The starting design is a 93-residue minibinder that lies against a phage protein with two helices. The first runs across a mostly helical surface of the target, while the second rests alongside, mainly on a target loop.

The starting binder: KKKKKNKIDEEEAEAFEFFQELILIANFILERKLDKQEKKLEKLKKAGGGDGDLAKKLERYIRRYIKILKKLQRLYQRFYRRFWKRYYRKRNQ

The target: MQTDMAKIRRESLRWLILLTLNNARPVGAYEGPVLSVAQSEYPDATPLEIRRELDYLADRDLVTLVKEPSGKWFADLTRYGTDVAEYTIDCEPGIARPKKYW

Modelled complex:
């Protein structure tokens, strides 16, 4: 049986990103501020790690991504992602959204 | 004239990004603290202590965190409205 601390971290980062972008509404945010929030929880978080989870969330239509020619990534919530972040719809597996109603 | 306006817009955009970063970090930290207090209150209620002084204290902390989070969001929305038209509209073309 294997311990999956990496899975726990990925699922936590996915929620962290959704929560961060919800707090940035309606502007969205570049990857830099998102990484700074992640580093408050995981001091060793890397830009690659954040980009990996941003791609995951975009693939599931929870965020939009603009990968600028400059090399910077800009993210914003979709309507579905906003609904997940605000607890108006169920959260799919793979995202560590805290239980709100216990 | 044009150069002056572009320099001021750039400075405002830099200030907004820094401000946004600080607000997002503060919101996250406060939301983590709020979640911790809500979990403590839930455990206390399940143990039958929901009417006691400790439960009332936790409820006051929760209300205070929510109030602070609302104030932060209002400040962010006021400040963001100033910069949205200047900084982020290009990205939505």
């Amino acid at each position: 049986m294997q311990t999956d601390m990496a899975k726990i971290r990925r699922e936590s980062l996915r929620w962290l990103i959704l929560l961060t972008l919800n707090n940035a509404r309606p502007v969205g945010a570049y990857e830099g501020p998102v990484l700074s929030v992640a580093q408050s929880e995981y001091p060793d978080a890397t830009p690659l790690e954040i980009r990996r989870e941003l791609d995951y969330l975009a693939d599931r239509d929870l965020v939009t991504l603009v990968k600028e020619p400059s090399g910077k990534w800009f993210a914003d919530l979709t309507r579905y992602g906003t609904d997940v972040a605000e607890y108006t719809i169920d959260c799919e597996p793979g995202i560590a959204r805290p239980k709100k109603y216990w | 004239k044009k150069k002056k306006k572009n320099k001021i817009d750039e400075e405002e955009a830099e200030a907004f990004e820094f401000f946004q970063e600080l607000i997002l970090i503060a919101n996250f930290i406060l939301e983590r603290k709020l979640d911790k207090q809500e979990k403590k209150l839930e455990k206390l209620k399940k143990a039958g202590g929901g009417d006691g002084d400790l439960a009332k204290k936790l409820e006051r902390y929760i209300r205070r965190y929510i109030k602070i989070l609302k104030k932060l969001q209002r400040l962010y929305q006021r400040f963001y409205r100033r910069f949205w038209k200047r900084y982020y509209r290009k990205r939505n073309q």

All structures and binding outcomes here are computational predictions, and none has been measured. Each design is compared with the template, the best design up to that point.

On the binder's first helix, Leu24, Ile25 and Phe28 form a nonpolar stripe, with polar residues such as Gln20, Glu21 and Arg32 around it. From the second helix, Tyr76, Tyr80 and Trp84 meet the target between Ala24 and Val27.

The first design changes Ile25 to Lys, Gln73 to Lys and Trp84 to Arg, and the modelled interaction gets much weaker. Lys25 hydrogen-bonds to the target's Ser36 but gives up isoleucine's packing on Val37, and Arg84 leaves the target's Val27, where the tryptophan rested. Lys73 finds the backbone of the target's Arg25. Trading nonpolar packing for charged side chains is a plausible cost, though no single mutation can be blamed.

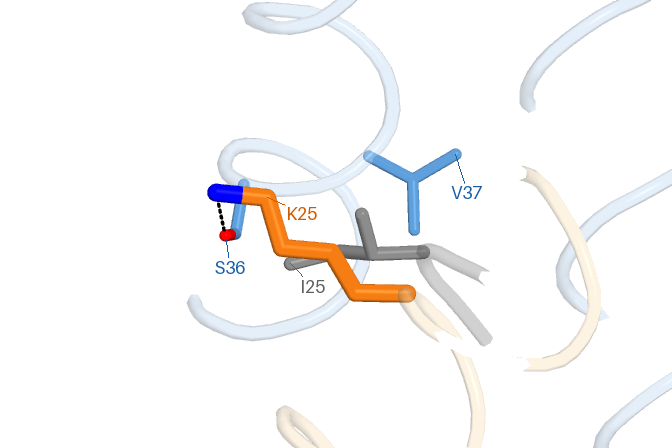
Ile25 to Lys beside Ser36 and Val37, with the old side chain gray, the new one orange and the target's residues blue. The close-ups each come from a single predicted structure, whose polar contacts are dashed; the text counts only contacts that most of the models share.

Combining Phe28 to Ile, Asp35 to Phe and Gln77 to Ile weakens the modelled interaction. Phe28 spans the target's Leu16, Leu19, Val37 and Glu41, whereas isoleucine reaches only Leu19 and Val37. Phe35 picks up the target's Pro98 and Lys100, and Ile77 exchanges a hydrogen bond to the target's backbone for packing on Pro26. The new contacts apparently fail to cover the losses.

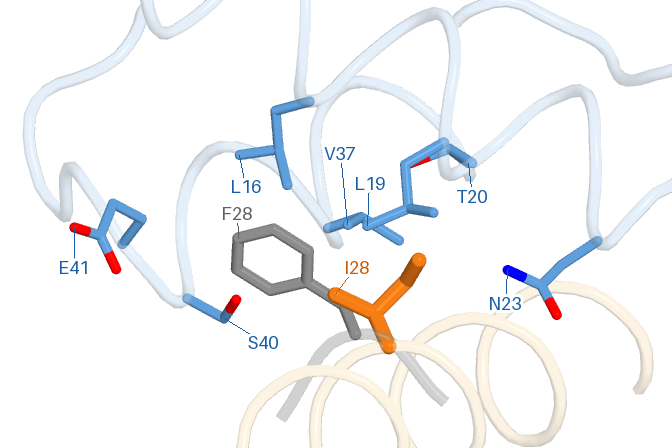
Phe28 to Ile among the target's Leu16, Leu19, Val37 and Glu41.

With Phe28 to Val alone, the modelled interaction is weaker. Valine, like isoleucine, keeps the target's Leu19 and Val37 but falls short of Leu16 and Glu41. Being hydrophobic seems insufficient here, since it takes the ring's breadth to cover this patch between target helices.

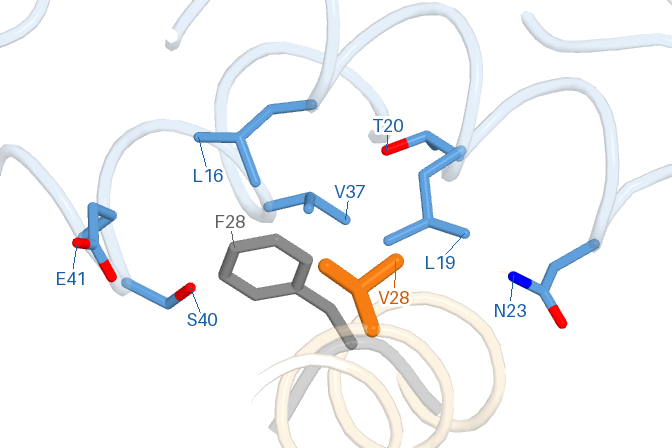
Phe28 to Val, with the target's Leu16, Leu19, Val37 and Glu41.

Asp35 to Tyr makes the modelled interaction stronger. The aspartate, further along the first helix, only grazes the loop near the target's C-terminus. Tyrosine packs on that loop's Pro98 and Tyr101 and hydrogen-bonds to the backbone of Lys99. Aromatic rings sit well against prolines and other rings, which probably outweighs the hydrogen bond that the binder's Gln77 loses. This design becomes the template.

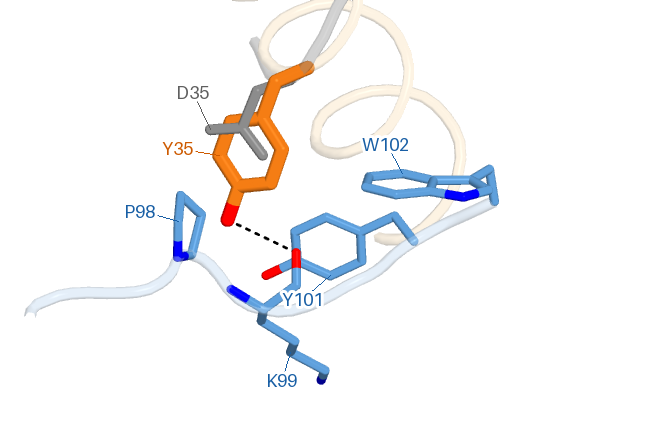
Asp35 to Tyr at the target's Pro98, Lys99, Tyr101 and Trp102.

Changing Ala13 to Ile leaves the modelled interaction about the same. Neither side chain, at the early end of the first helix, holds a steady contact with the target, so the added bulk has nothing to pack against in this pose. The template keeps alanine.

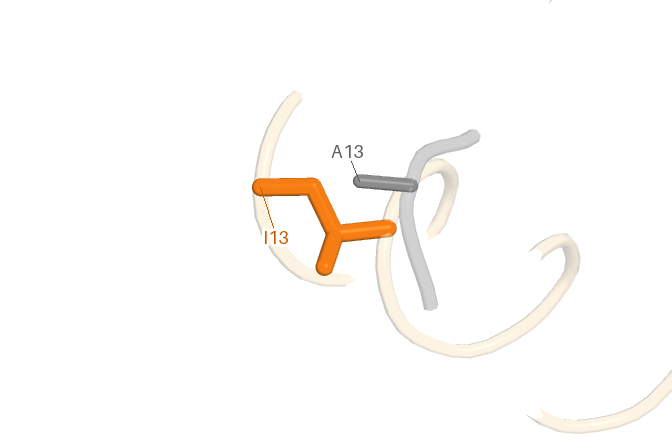
Ala13 to Ile, with no target residue near enough to draw.

Phe28 to Val, now in the Tyr35 template, gives a weaker modelled interaction. The target's Leu16 and Glu41 again go untouched, so the tyrosine does not appear to make the ring at 28 dispensable.

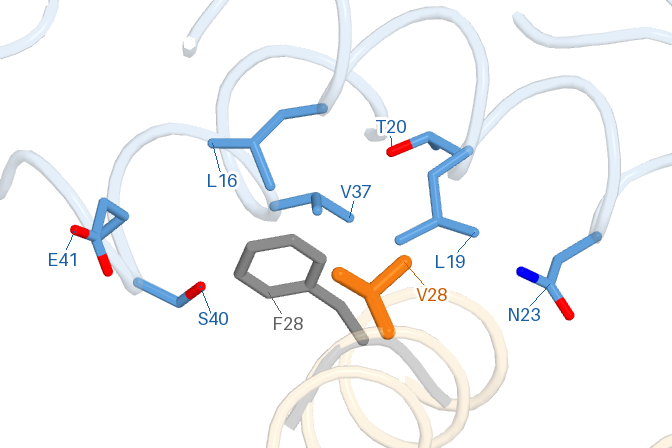
Phe28 to Val facing the target's Leu16, Leu19, Val37 and Glu41.

After Asn27 to Leu, the modelled interaction is essentially unchanged, and the template stays. Both residues pack on the target's Asn23, a polar partner that probably offers leucine little reward. Elsewhere in the binder, Gln77 regains its hydrogen bond while Tyr35 loses its own.

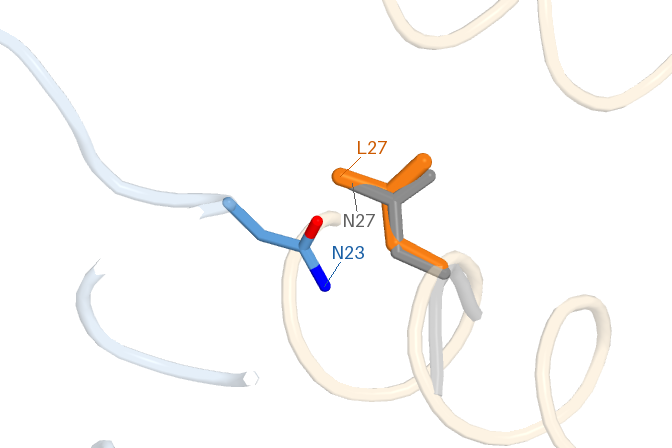
Asn27 to Leu next to the target's Asn23.

Leu24 to Lys weakens the modelled interaction sharply. Leucine sits in the middle of the interface on the target's Thr20, Asn23 and Ala24. The lysine variant cannot be placed reliably, so its contacts are unknown, but burying a charge there without a partner would be expected to cost a great deal.

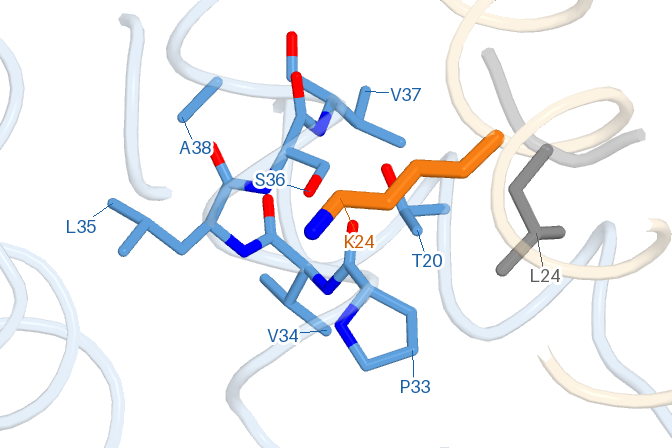
Leu24 to Lys, laid onto the template's pose near the target's Thr20, Pro33, Ser36 and Val37.

Glu38 to Val makes no real difference to the modelled interaction and is not kept. Both side chains just brush the target's Tyr101 and Trp102, suggesting an edge position where charge matters little.

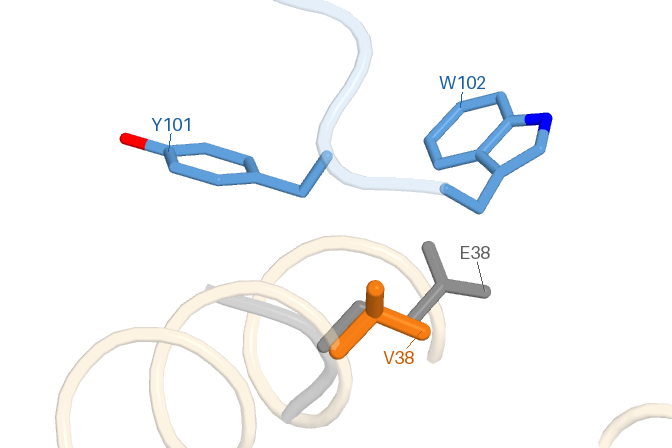
Glu38 to Val near the target's Tyr101 and Trp102.

When Tyr35 to Phe, Tyr76 to Leu and Tyr80 to Leu come together, the modelled interaction gets far weaker. Phe35 touches the target's Pro98 and Trp102 but loses Tyr101 and the hydrogen bond to Lys99. Neither leucine stays in contact, whereas Tyr76 packed on and hydrogen-bonded to the target's Ala24, and Tyr80 covered Pro26 and Val27. Both helices lose some grip, and their shares of the damage cannot be separated.

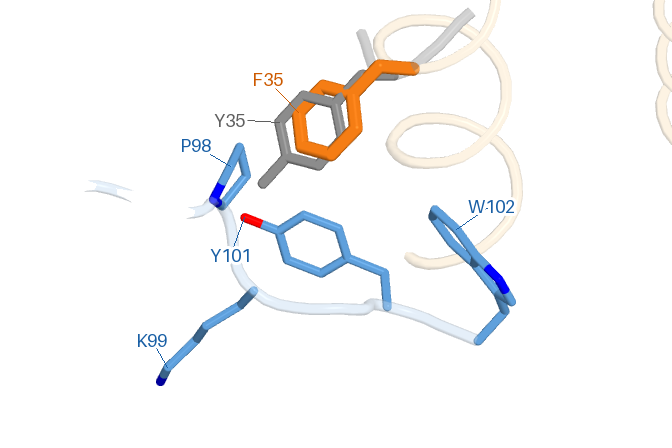
Tyr35 to Phe against the target's Pro98, Lys99, Tyr101 and Trp102.

The modelled interaction holds level with Glu21 to Gly, Glu38 to Ile and Arg91 to Lys. Glycine gives up the glutamate's hydrogen bond to the target's Ser36 and most of its contact with Pro33. Ile38 packs on the target's Tyr101, while Lys91 preserves arginine's salt bridge to Glu68 and adds a hydrogen bond to Tyr30. Gains and losses may cancel, or all may be minor; the template stands.

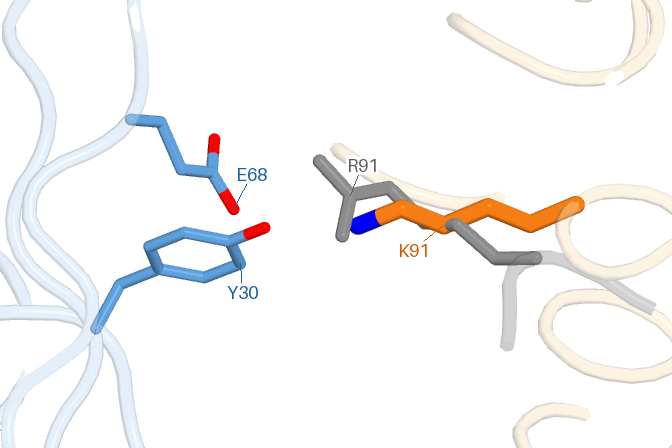
Arg91 to Lys with the target's Tyr30 and Glu68.

Glu21 to Ala, Tyr35 to His and Glu38 to Ala together leave the modelled interaction much as it was, and none is adopted. Ala21 keeps the target's Pro33 without Ser36, again hinting that this hydrogen bond is expendable, and Ala38 touches Trp102. His35 lacks the bond to the target's Lys99 but packs on Pro98, Tyr101 and Trp102, so a smaller polar ring may do much of tyrosine's job.

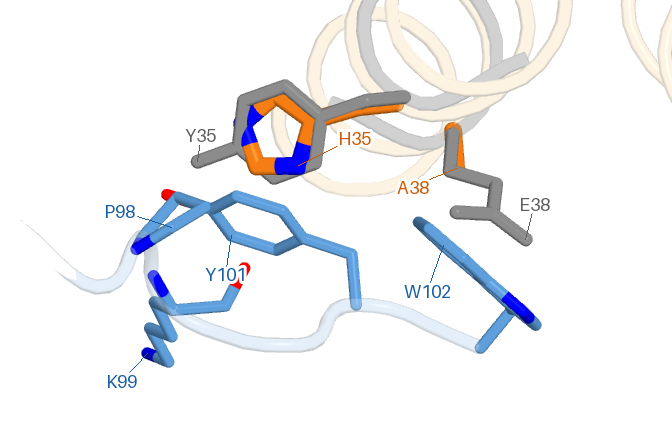
Tyr35 to His and Glu38 to Ala beside the target's Pro98, Tyr101 and Trp102.

With Ala13 to Ile, Glu42 to Ala and Tyr76 to His, the modelled interaction gets stronger. His76 drops the hydrogen bond to the target's Ala24 but packs on both Ala24 and Val27, and Ala42 touches Tyr101 as the glutamate did. The early part of the first helix now engages the target: Ile13 packs on Tyr30 and Lys72, Phe16 on Tyr30 and Glu17 on Lys72, while Gln20 bonds to the Tyr30 backbone. Some contacts with the target's Asn23 and Pro26 are lost. Since Ile13 did nothing alone, its companions may allow a shift in pose that brings it into play. All three mutations enter the template.

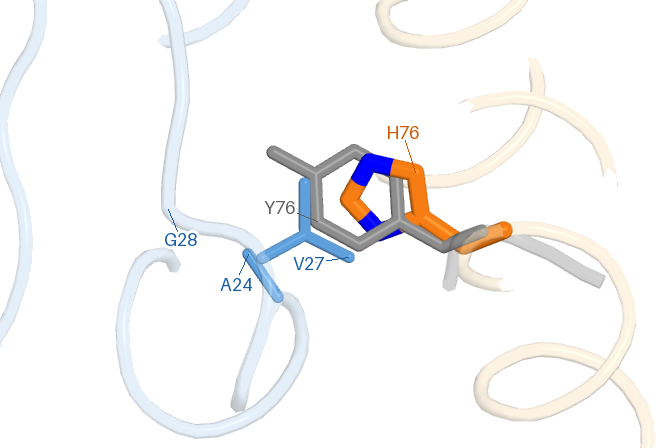
Tyr76 to His by the target's Ala24, Val27 and Gly28, with the old binder laid onto the new pose.

Reverting Tyr35 to Asp weakens the modelled interaction. In this template tyrosine lies along the target's Pro98, Lys99, Tyr101 and Trp102, and aspartate holds none of them. The binder's Ile25, Glu31 and Gln73 also lose contacts, suggesting that the ring steadies more than its own corner.

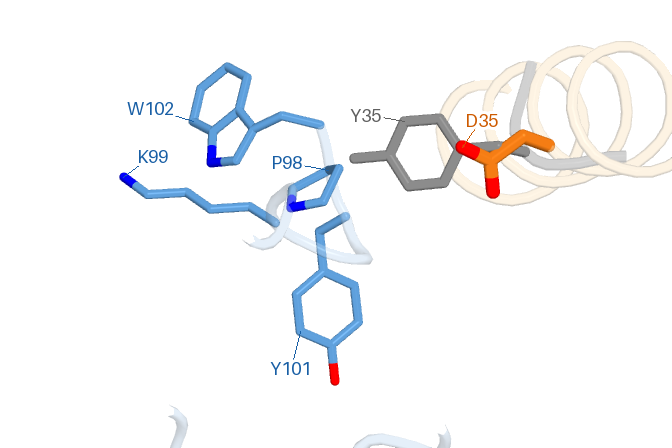
Tyr35 to Asp at the target's Pro98, Lys99, Tyr101 and Trp102.

Glu38 to Gln has no appreciable effect on the modelled interaction, so glutamate stays. The amide packs on the target's Trp102 just as the acid does, another sign that this charge is unimportant.

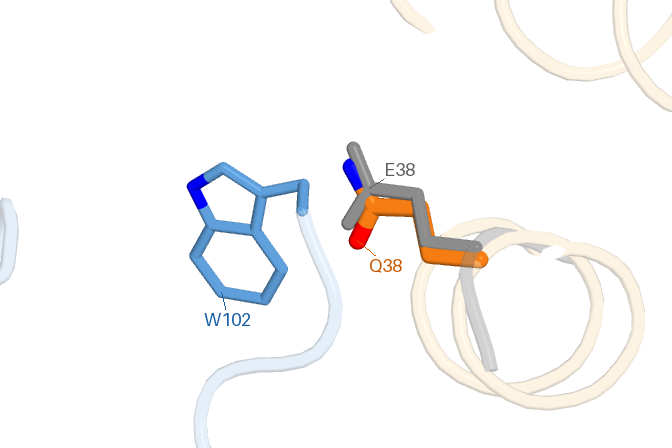
Glu38 to Gln against the target's Trp102.

For Tyr35 to Phe on its own, the modelled interaction comes out weaker. Without the hydroxyl, the ring keeps the target's Pro98 and Trp102 but loses Tyr101 and Lys99, including the backbone hydrogen bond. Histidine was tolerated without that bond, albeit alongside other mutations, so what matters may be a polar ring that also stays against Tyr101.

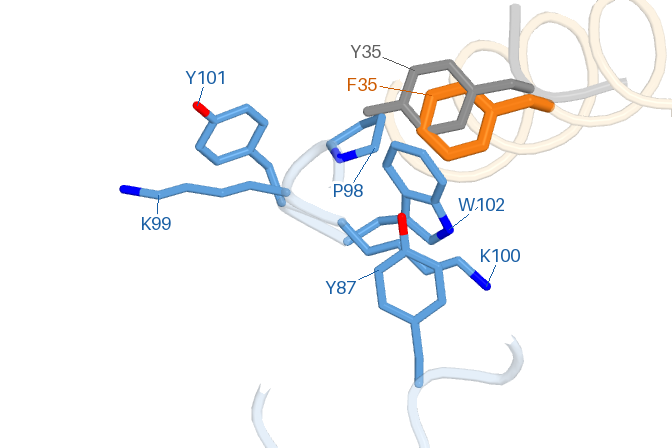
Tyr35 to Phe with the target's Pro98, Lys99, Tyr101 and Trp102.

A design carrying Glu17 to Trp, Glu21 to Val and Glu38 to Phe has a much weaker modelled interaction. Trp17 packs on the target's Gly32 and Pro33, abandoning the glutamate's contact with Tyr30 and salt bridge to Lys72. Val21 keeps its neighbours but cannot hydrogen-bond to the target's Ser36, and Phe38 stays on Trp102. The binder's Ile13, Phe16 and Gln20 also lose contacts with Lys72 or Tyr30. Disruption of this patch by the tryptophan is a likely explanation, though it is not isolated.

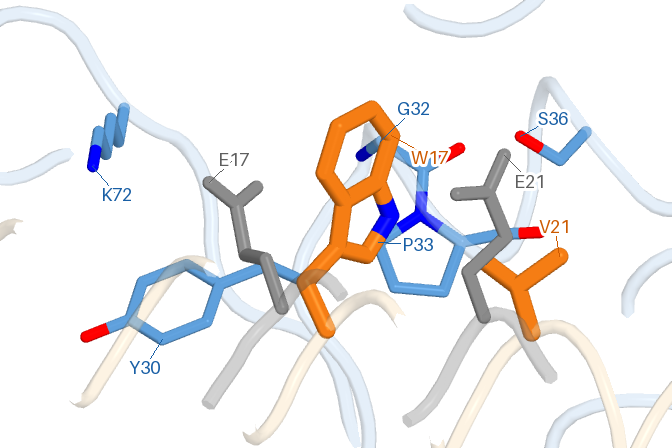
Glu17 to Trp and Glu21 to Val near the target's Tyr30, Pro33, Ser36 and Lys72.

Gln73 to Lys leaves the modelled interaction about where it was and is not carried forward. Lysine keeps glutamine's hydrogen bonds to the target backbone at Asn22 and Asn23 and adds Arg25, to no evident benefit. Although the template has changed, this suggests that the first design's loss came from positions 25 or 84.

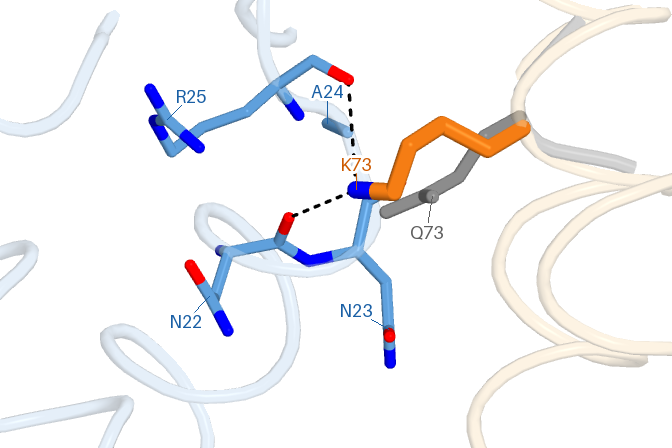
Gln73 to Lys along the target's Asn22, Asn23, Ala24 and Arg25.

Gln20 to Tyr, Glu21 to Val and Glu38 to Ile make the modelled interaction far weaker. No dependable pose emerges, so only the old contacts can guide us. Gln20 bonds to the target backbone at Gly28 and Tyr30 while packing on Ala29 and Pro33, a snug polar site that a tyrosine may not fit. Ile38 was tolerated in an earlier combination, but Val21 appears only in much weaker designs and cannot be cleared.

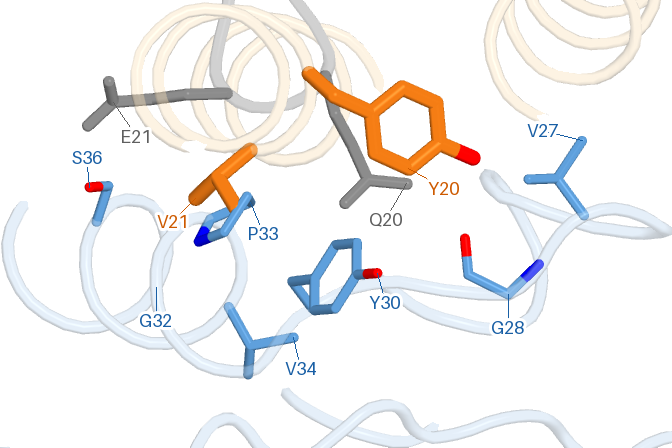
Gln20 to Tyr and Glu21 to Val, laid onto the template's pose near the target's Gly28, Tyr30, Pro33 and Ser36.

The best design overall carries Ala13 to Ile, Asp35 to Tyr, Glu42 to Ala and Tyr76 to His. Its modelled interaction is stronger than the starting design's, and its interface is predicted with confidence.

Its sequence: KKKKKNKIDEEEIEAFEFFQELILIANFILERKLYKQEKKLAKLKKAGGGDGDLAKKLERYIRRYIKILKKLQRLHQRFYRRFWKRYYRKRNQ

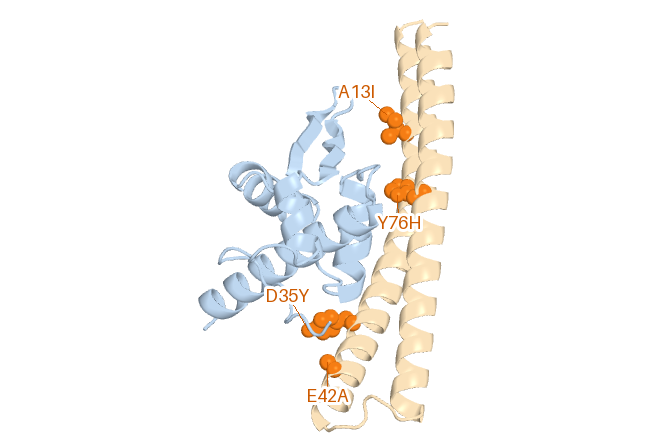
The whole final complex, with the target pale blue, the binder pale orange and the side chains that differ from the start as orange spheres.

Against this target, the predictions favor a first helix with leucine at 24, a broad aromatic at 28 covering the target's Leu16, Leu19 and Val37, and a polar ring at 35, preferably tyrosine, against the target's Pro98 to Trp102. Single mutations support these choices. Combined mutations point, less firmly, to Ile25 on the target's Val37, to Ile13, Glu17 and Gln20 around its Tyr30 and Lys72, and to rings at binder positions 76 and 80 over its Ala24 to Val27. Binder positions 27, 38 and 73 accept substitution with little predicted change. The predictions argue against charge in the nonpolar stripe, smaller side chains at 28, aspartate or phenylalanine at 35 and, tentatively, bulky rings at 17 or 20.